The target is a response regulatory domain-containing protein from Methanobacterium.

Target sequence: MENIKILVVEDENIVALDIENRLKGLGFTVLPVISSGEEAVEKAYEYKPDLVLMDILLKGKINGIDAAKKIVGNLKIPIIYLTASTNREVLERARKIGRCSYITKP

Starting minibinder: GPSRLVRIIMRALTGVRKQTKSPEIKAMAEELLKKLENFEFSDSQINPALQALGMILFMEIREKGLKKGLEIVNQ

The predicted pose of the binder on its target:
Amino acid sequence: MENIKILVVEDENIVALDIENRLKGLGFTVLPVISSGEEAVEKAYEYKPDLVLMDILLKGKINGIDAAKKIVGNLKIPIIYLTASTNREVLERARKIGRCSYITKP
Amino acid sequence: GPSRLVRIIMRALTGVRKQTKSPEIKAMAEELLKKLENFEFSDSQINPALQALGMILFMEIREKGLKKGLEIVNQ
Repeated sequence: MENIKILVVEDENIVALDIENRLKGLGFTVLPVISSGEEAVEKAYEYKPDLVLMDILLKGKINGIDAAKKIVGNLKIPIIYLTASTNREVLERARKIGRCSYITKP
Repeated sequence: GPSRLVRIIMRALTGVRKQTKSPEIKAMAEELLKKLENFEFSDSQINPALQALGMILFMEIREKGLKKGLEIVNQ
């Protein structure tokens, strides 16, 4: 059985490395970590991961919600958001994208 | 058979069950796997299962860091 391929999208390098190491410790295949929404869309098309773990508040031209819309809409890949935000408008927009869940950071 | 998304969730949970060092996380993964094997698979069941997987992964990734932070503050 092939391992689950996970794409991690996180713009804080230390956090991203910690997530990568823990996921590898669980036996997952972790693709190269991505730090922007634009790159997340590009690499999701290229790598076709089984699961995307993504910070909702990414820096750059498109945010995590916009990236998720493109990834879910075109590729049907499930997304788990990691967010520090308690902004209800942001969370509600994230909920409206199908095949998504979110976890608030402490 | 179960949809591709459900299979992905179940395969991820199987990995967690095998590799986690936390008895609590292992038990959660086992219980969710049993429920997924017995559930009627519909679109309304997929998002709760994905949310449960997200919570399990969050506990594995972040819970230890949070506990360390609290211990430092409480010295």

All structures and binding effects here are computed predictions, which only experiments could confirm.

Round 1 tests K64L in the binder's helix 4, where Lys64 sits near another positive charge, target Arg22. Predicted binding is essentially unchanged, so the starting design remains the current lead. The binder repositions, and Leu64 finds no lasting partner. Any repulsion from the lysine probably costs little.

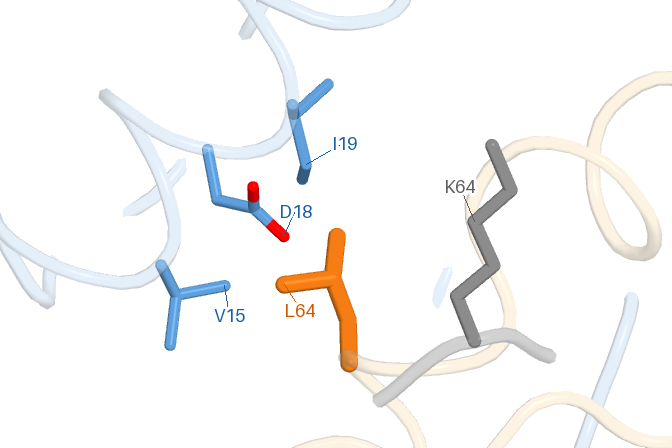
K64L near target Val15, Asp18 and Ile19, with the old binder laid onto the new pose, the old side chain gray, the new one orange and target residues blue. These views use one predicted model apiece and draw its polar contacts as dashes; the text goes by what most predictions agree on, which may be fewer bonds.

Round 2 combines T20S/L53A. The binder's loop residue Thr20 grazes target Leu26, while its Leu53, in helix 3, rests against target Ile80. The pair is predicted to diminish binding sharply and is dropped. The binder can no longer be placed reliably. Shrinking a hydrophobic contact is the likelier cause, though neither mutation is tested alone.

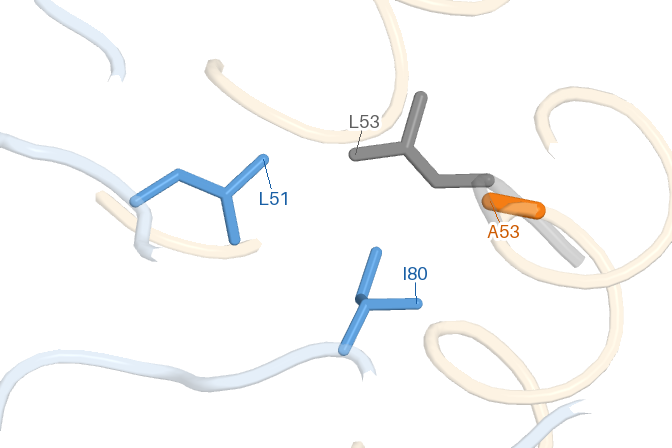
L53A with target Leu51 and Ile80.

Round 3 makes G15F/R62Q. Binder Gly15, in helix 1, just reaches target Leu26, and binder Arg62, in helix 4, lies near the like charge of target Lys105. Modelled binding stays level, and the lead stands. Phe15 spreads over target Met1, Asn3, Ile4 and Phe28, and Gln62 leans on target Lys105. Covering more of the target's N-terminus apparently adds little.

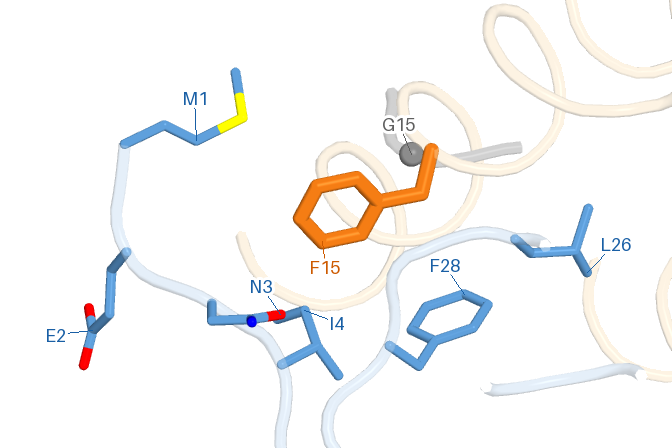
G15F among target Met1, Asn3, Ile4, Leu26 and Phe28.

Round 4 alters helix 1 with I8S/R11Y. Binder Ile8 touches target Asp50, while binder Arg11 contacts target Ile4 and hydrogen-bonds to the backbone of target Glu2. Little change in binding is predicted, and neither mutation is kept. In a shifted pose, Ser8 meets target Ile4 and Tyr11 meets target Met1. Contacts with target Leu26 are lost as others form, which may even out.

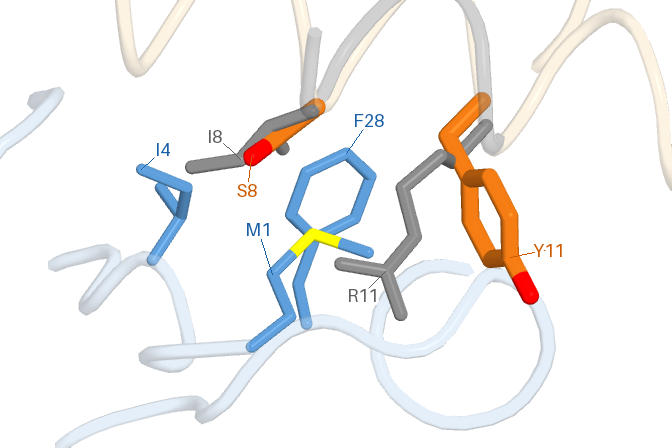
I8S/R11Y with target Met1, Ile4 and Phe28, the old binder laid onto the new pose.

Round 5 tries R11T/L53D, replacing the arginine beside target Glu2 and Ile4 and the leucine against target Ile80. This is predicted to diminish binding greatly, so the lead is retained. No dependable pose emerges. Burying a charged aspartate against a hydrophobic surface is probably costly, although losing the arginine may contribute.

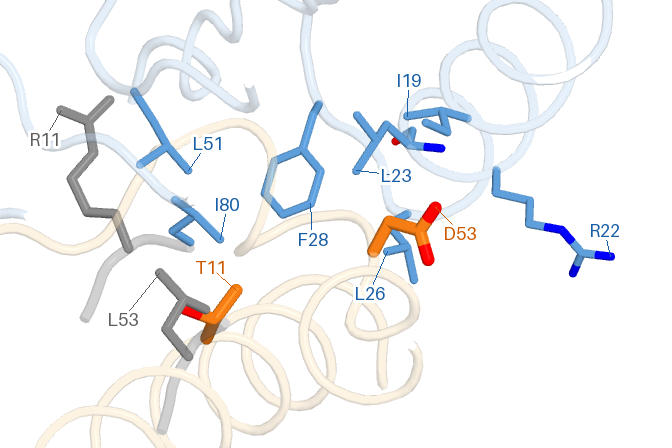
R11T/L53D laid onto the earlier pose, with target residues including Leu23, Phe28, Leu51 and Ile80.

Round 6 introduces I46E/P48D in helix 3, where neither binder Ile46 nor Pro48 consistently touches the target. The pair is predicted to boost binding and becomes the current lead. The new side chains also lack lasting contacts, but binder Arg11 gains a salt bridge to target Glu2, and binder Gln51 a hydrogen bond to target Ser101. Acidic residues often stabilize the start of a helix, so the benefit may be indirect; it cannot be assigned to either mutation.

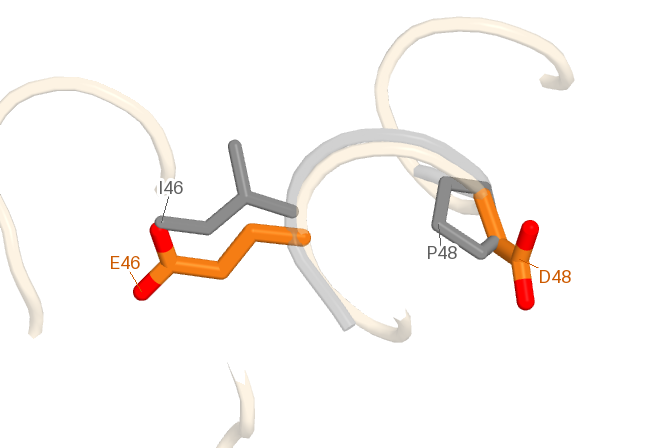
I46E/P48D, with no target residue close enough to draw.

Round 7 places M59P in the loop after helix 3, where binder Met59 has no regular partner on the target. It is predicted to boost binding strongly and is carried forward. Pro59 only brushes target Arg22, but the binder resettles, bringing its Ile8 against target Ile4 and Phe28 while giving up salt bridges to target Asp50 and Glu2. Proline restricts the backbone and may hold the loop in a shape that improves the wider fit.

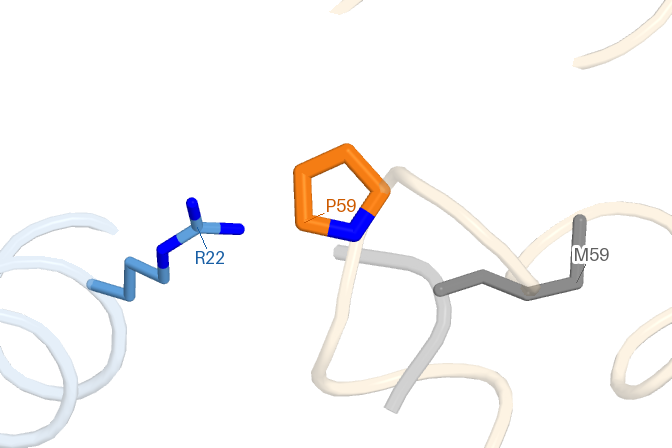
M59P beside target Arg22.

Round 8 changes the next loop residue with E60A. In the current lead, Glu60 forms a salt bridge with target Arg22 and lies against target Pro106. The mutation is predicted to diminish binding steeply and is discarded. Ala60 keeps neither contact, and binder Ile8 leaves target Ile4 and Phe28. The glutamate seems to anchor the loop and thereby help seat helix 1.

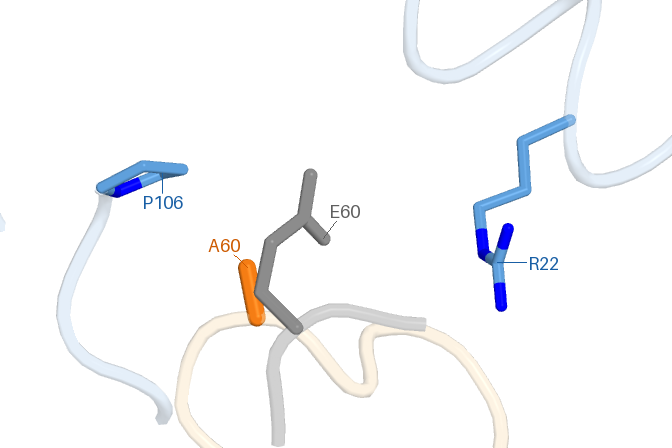
E60A with target Arg22 and Pro106.

Round 9 pairs L53V/E60Q, at the binder's contacts with target Ile80 and with target Arg22 and Pro106, respectively. Together they are predicted to diminish binding severely, and both are rejected. Val53 loses its hold on the target, while Gln60 still reaches target Pro106 but forms no salt bridge. Reach at position 53 and charge at 60 may both matter, though their effects are not separated here.

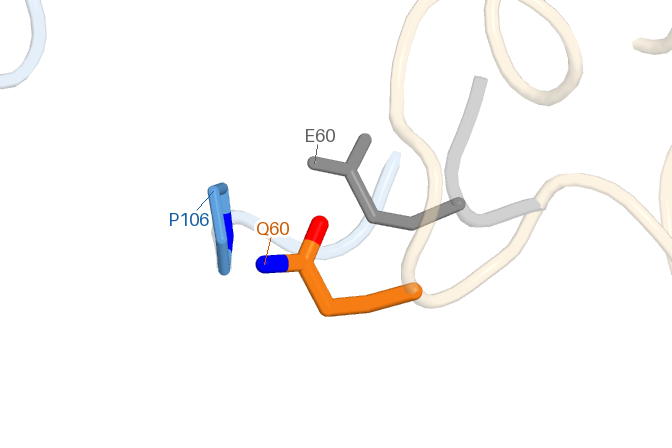
E60Q with target Pro106, the old binder laid onto the new pose.

Round 10 tests N47Y in helix 3, where binder Asn47 hydrogen-bonds to the backbone of target Arg99. Computed binding hardly moves, and the lead is unchanged. Tyr47 lies against target Arg95 and Ser101, and its backbone bonds to that serine. The new interactions may simply compensate for the old one.

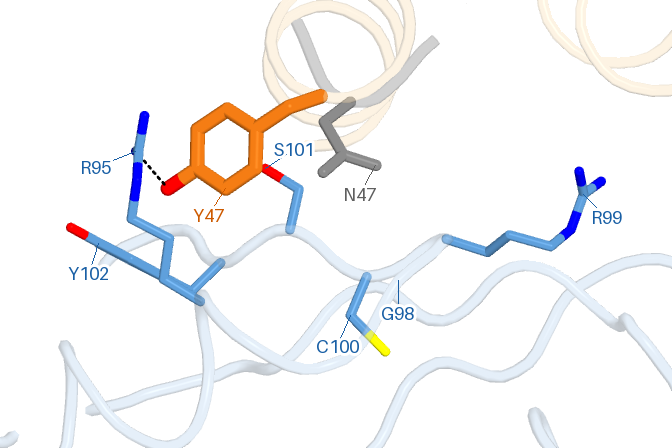
N47Y with target Arg95, Arg99, Cys100 and Ser101.

In round 11, E46D shortens binder Glu46, which in the current lead forms a salt bridge with target Arg99. The predicted effect on binding is neutral, so glutamate stays. Asp46 keeps the bridge, suggesting that the flexible arginine accommodates either length of acid.

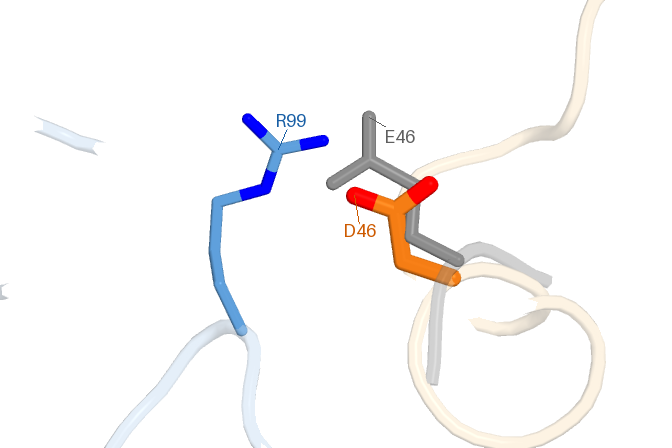
E46D beside target Arg99.

Round 12 makes Q51Y/L57M in helix 3. Binder Gln51 hydrogen-bonds to the backbone of target Tyr102, and binder Leu57 nestles among the target's Leu23, Phe28 and Leu53. Binding is predicted to remain much the same, and the pair is not adopted. The Tyr51 backbone bonds to target Ser101, while Met57 contacts target Leu23, Leu26, Leu51 and Leu53. This hydrophobic patch seems to accept another nonpolar side chain of similar size.

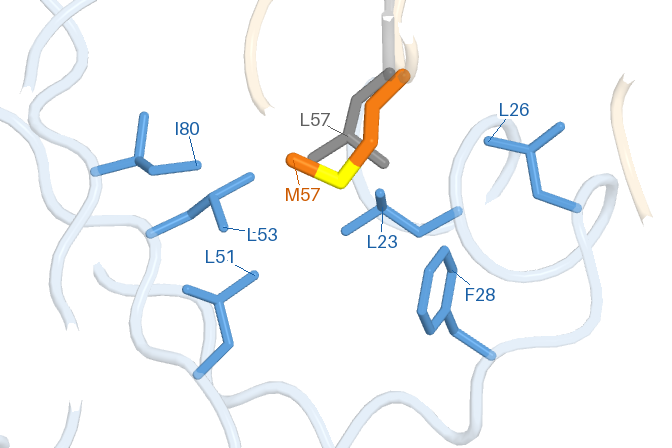
L57M among target Leu23, Leu26, Phe28, Leu51, Leu53 and Ile80.

Round 13 returns to helix 1 with R11S/Q19H. Binder Arg11 lies along target Ile4, Gly27 and Phe28, bonding to the glycine's backbone; binder Gln19 touches target Leu26 and bonds to the backbone of target Gly25. The combination is predicted to diminish binding by a wide margin and is set aside. Ser11 retains only target Ile4, His19 touches target Leu26 and Gly27, and the hydrogen bonds disappear. Binder Ile8 also slips off target Ile4 and Phe28. The long polar side chains probably position this helix, though either replacement could be responsible.

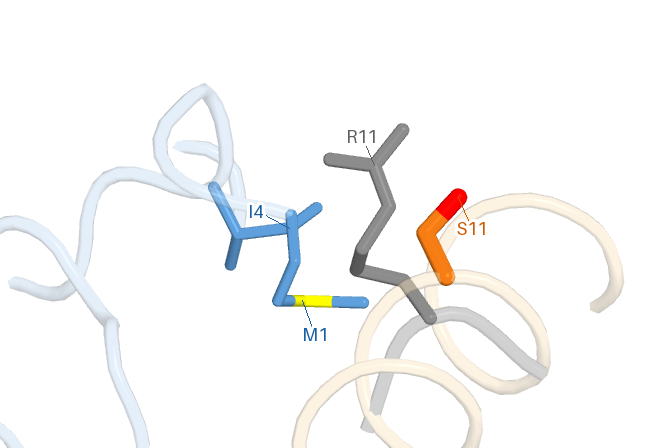
R11S with target Met1 and Ile4, the old binder laid onto the new pose.

Round 14 tries L50V in helix 3, where binder Leu50 fits against target Pro78, Ile80, Cys100 and Ser101. This mutation alone is predicted to diminish binding greatly, so leucine remains. The binder moves, leaving Val50 against target Ile80, Ser101 and Ile103 and pulling binder Leu53 off target Ile80. Valine is shorter and branches closer to the backbone, so it likely cannot fill the same space.

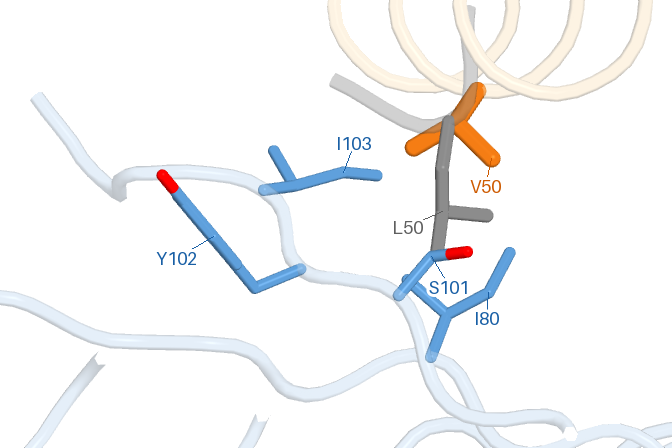
L50V with target Ile80, Ser101, Tyr102 and Ile103, the old binder laid onto the new pose.

Round 15 tests R62Q by itself, with binder Arg62 now only skimming target Leu26. No appreciable change in binding is predicted, and the lead holds. Gln62 makes no persistent contact, suggesting that the arginine contributes little.

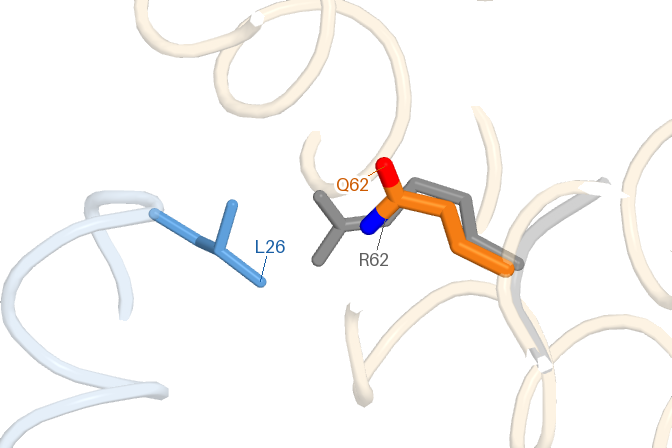
R62Q near target Leu26.

Round 16 applies R62K to the same arginine at the edge of target Leu26. Predicted binding is again level, and Arg62 stays. Lys62 does not engage the target steadily. The position seems too peripheral for its charge to matter much.

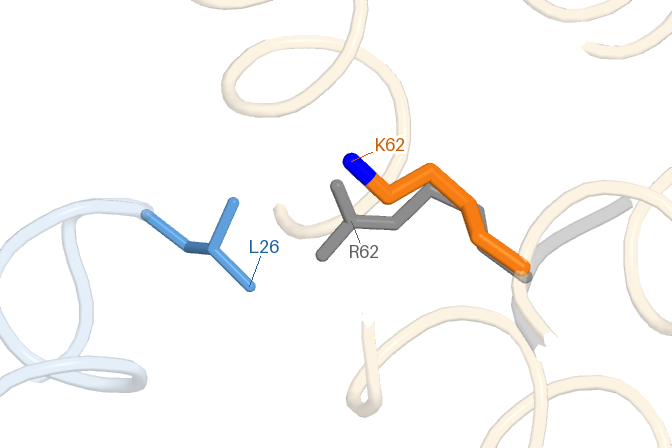
R62K near target Leu26.

Round 17 combines N47Q/I61L. Binder Asn47 bonds to the backbone of target Arg99, and the binder's loop residue Ile61 rests on target Ile103. These mutations are predicted to boost binding, and both enter the lead. Gln47 hydrogen-bonds to the backbones of target Arg95 and Cys100, and its own backbone bonds to target Ser101. Leu61 stays on target Ile103. Glutamine's longer reach is a plausible explanation, but a better fit of the leucine could also contribute.

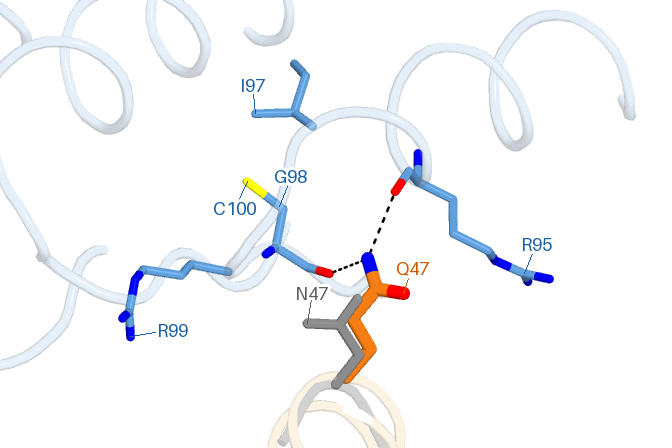
N47Q with target Arg95, Ile97, Gly98, Arg99 and Cys100.

Round 18 makes F58M/G69A. The binder's loop residue Phe58 contacts target Ile19, Arg22, Ile103 and Pro106, while its Gly69, in helix 4, has no stable contact. Modelled binding is about equal, and neither mutation is kept. Met58 retains target Arg22 and Ile103, and Ala69 stays unengaged. Methionine may preserve enough of the ring's hydrophobic contact.

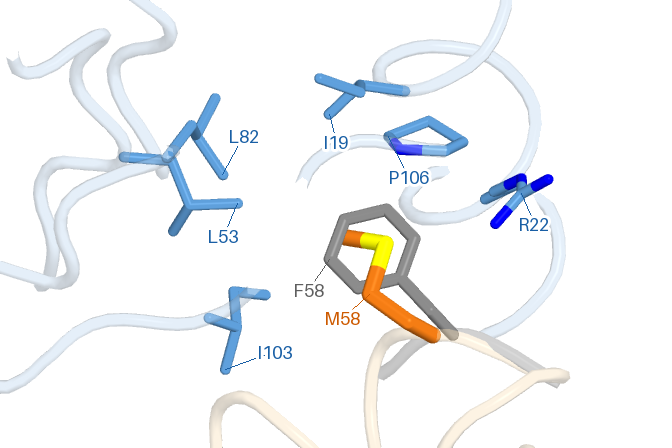
F58M with target Ile19, Arg22, Leu53, Leu82, Ile103 and Pro106.

The best design is the lead from round 17, carrying I46E/N47Q/P48D/M59P/I61L. Together these mutations are predicted to boost binding far above that of the start, and the interface is modelled with confidence.

Final sequence: GPSRLVRIIMRALTGVRKQTKSPEIKAMAEELLKKLENFEFSDSQEQDALQALGMILFPELREKGLKKGLEIVNQ

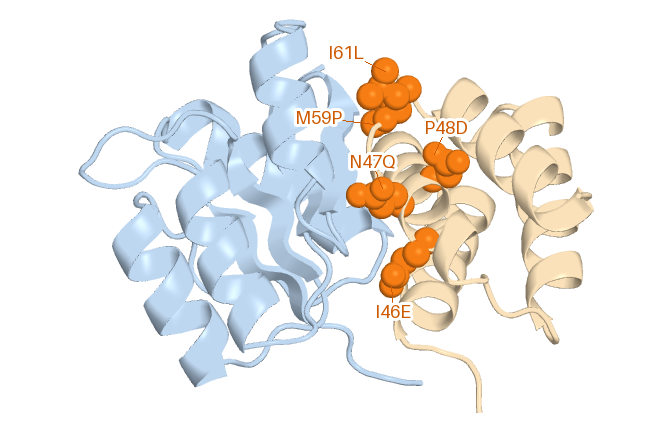
The whole final complex, with the target pale blue, the binder pale orange and side chains that differ from the start as orange spheres.

The predictions favor a binder whose helix 3 lays substantial hydrophobic side chains against the target: Leu50 on target Pro78, Ile80 and Cys100, Leu53 on target Ile80, and leucine or methionine at 57 near target Leu23. In the binder's helix 1, Ile8 and Ala12 cover target Phe28, while long polar residues at 11 and 19 reach the target's backbone.

Around this core, the predictions favor a binder loop with a large nonpolar residue at 58, proline at 59, glutamate at 60 facing target Arg22, and an aliphatic residue at 61 on target Ile103. They also favor acids at binder positions 46 and 48, the former facing target Arg99, and glutamine at 47 together with leucine at 61.

The models argue against shortening binder Leu50 or removing the Glu60 side chain. On the less direct evidence of paired mutations, they also disfavor a small or charged residue at binder position 53, and replacing Arg11 and Gln19 together. The substitutions tried in helix 4 make little predicted difference.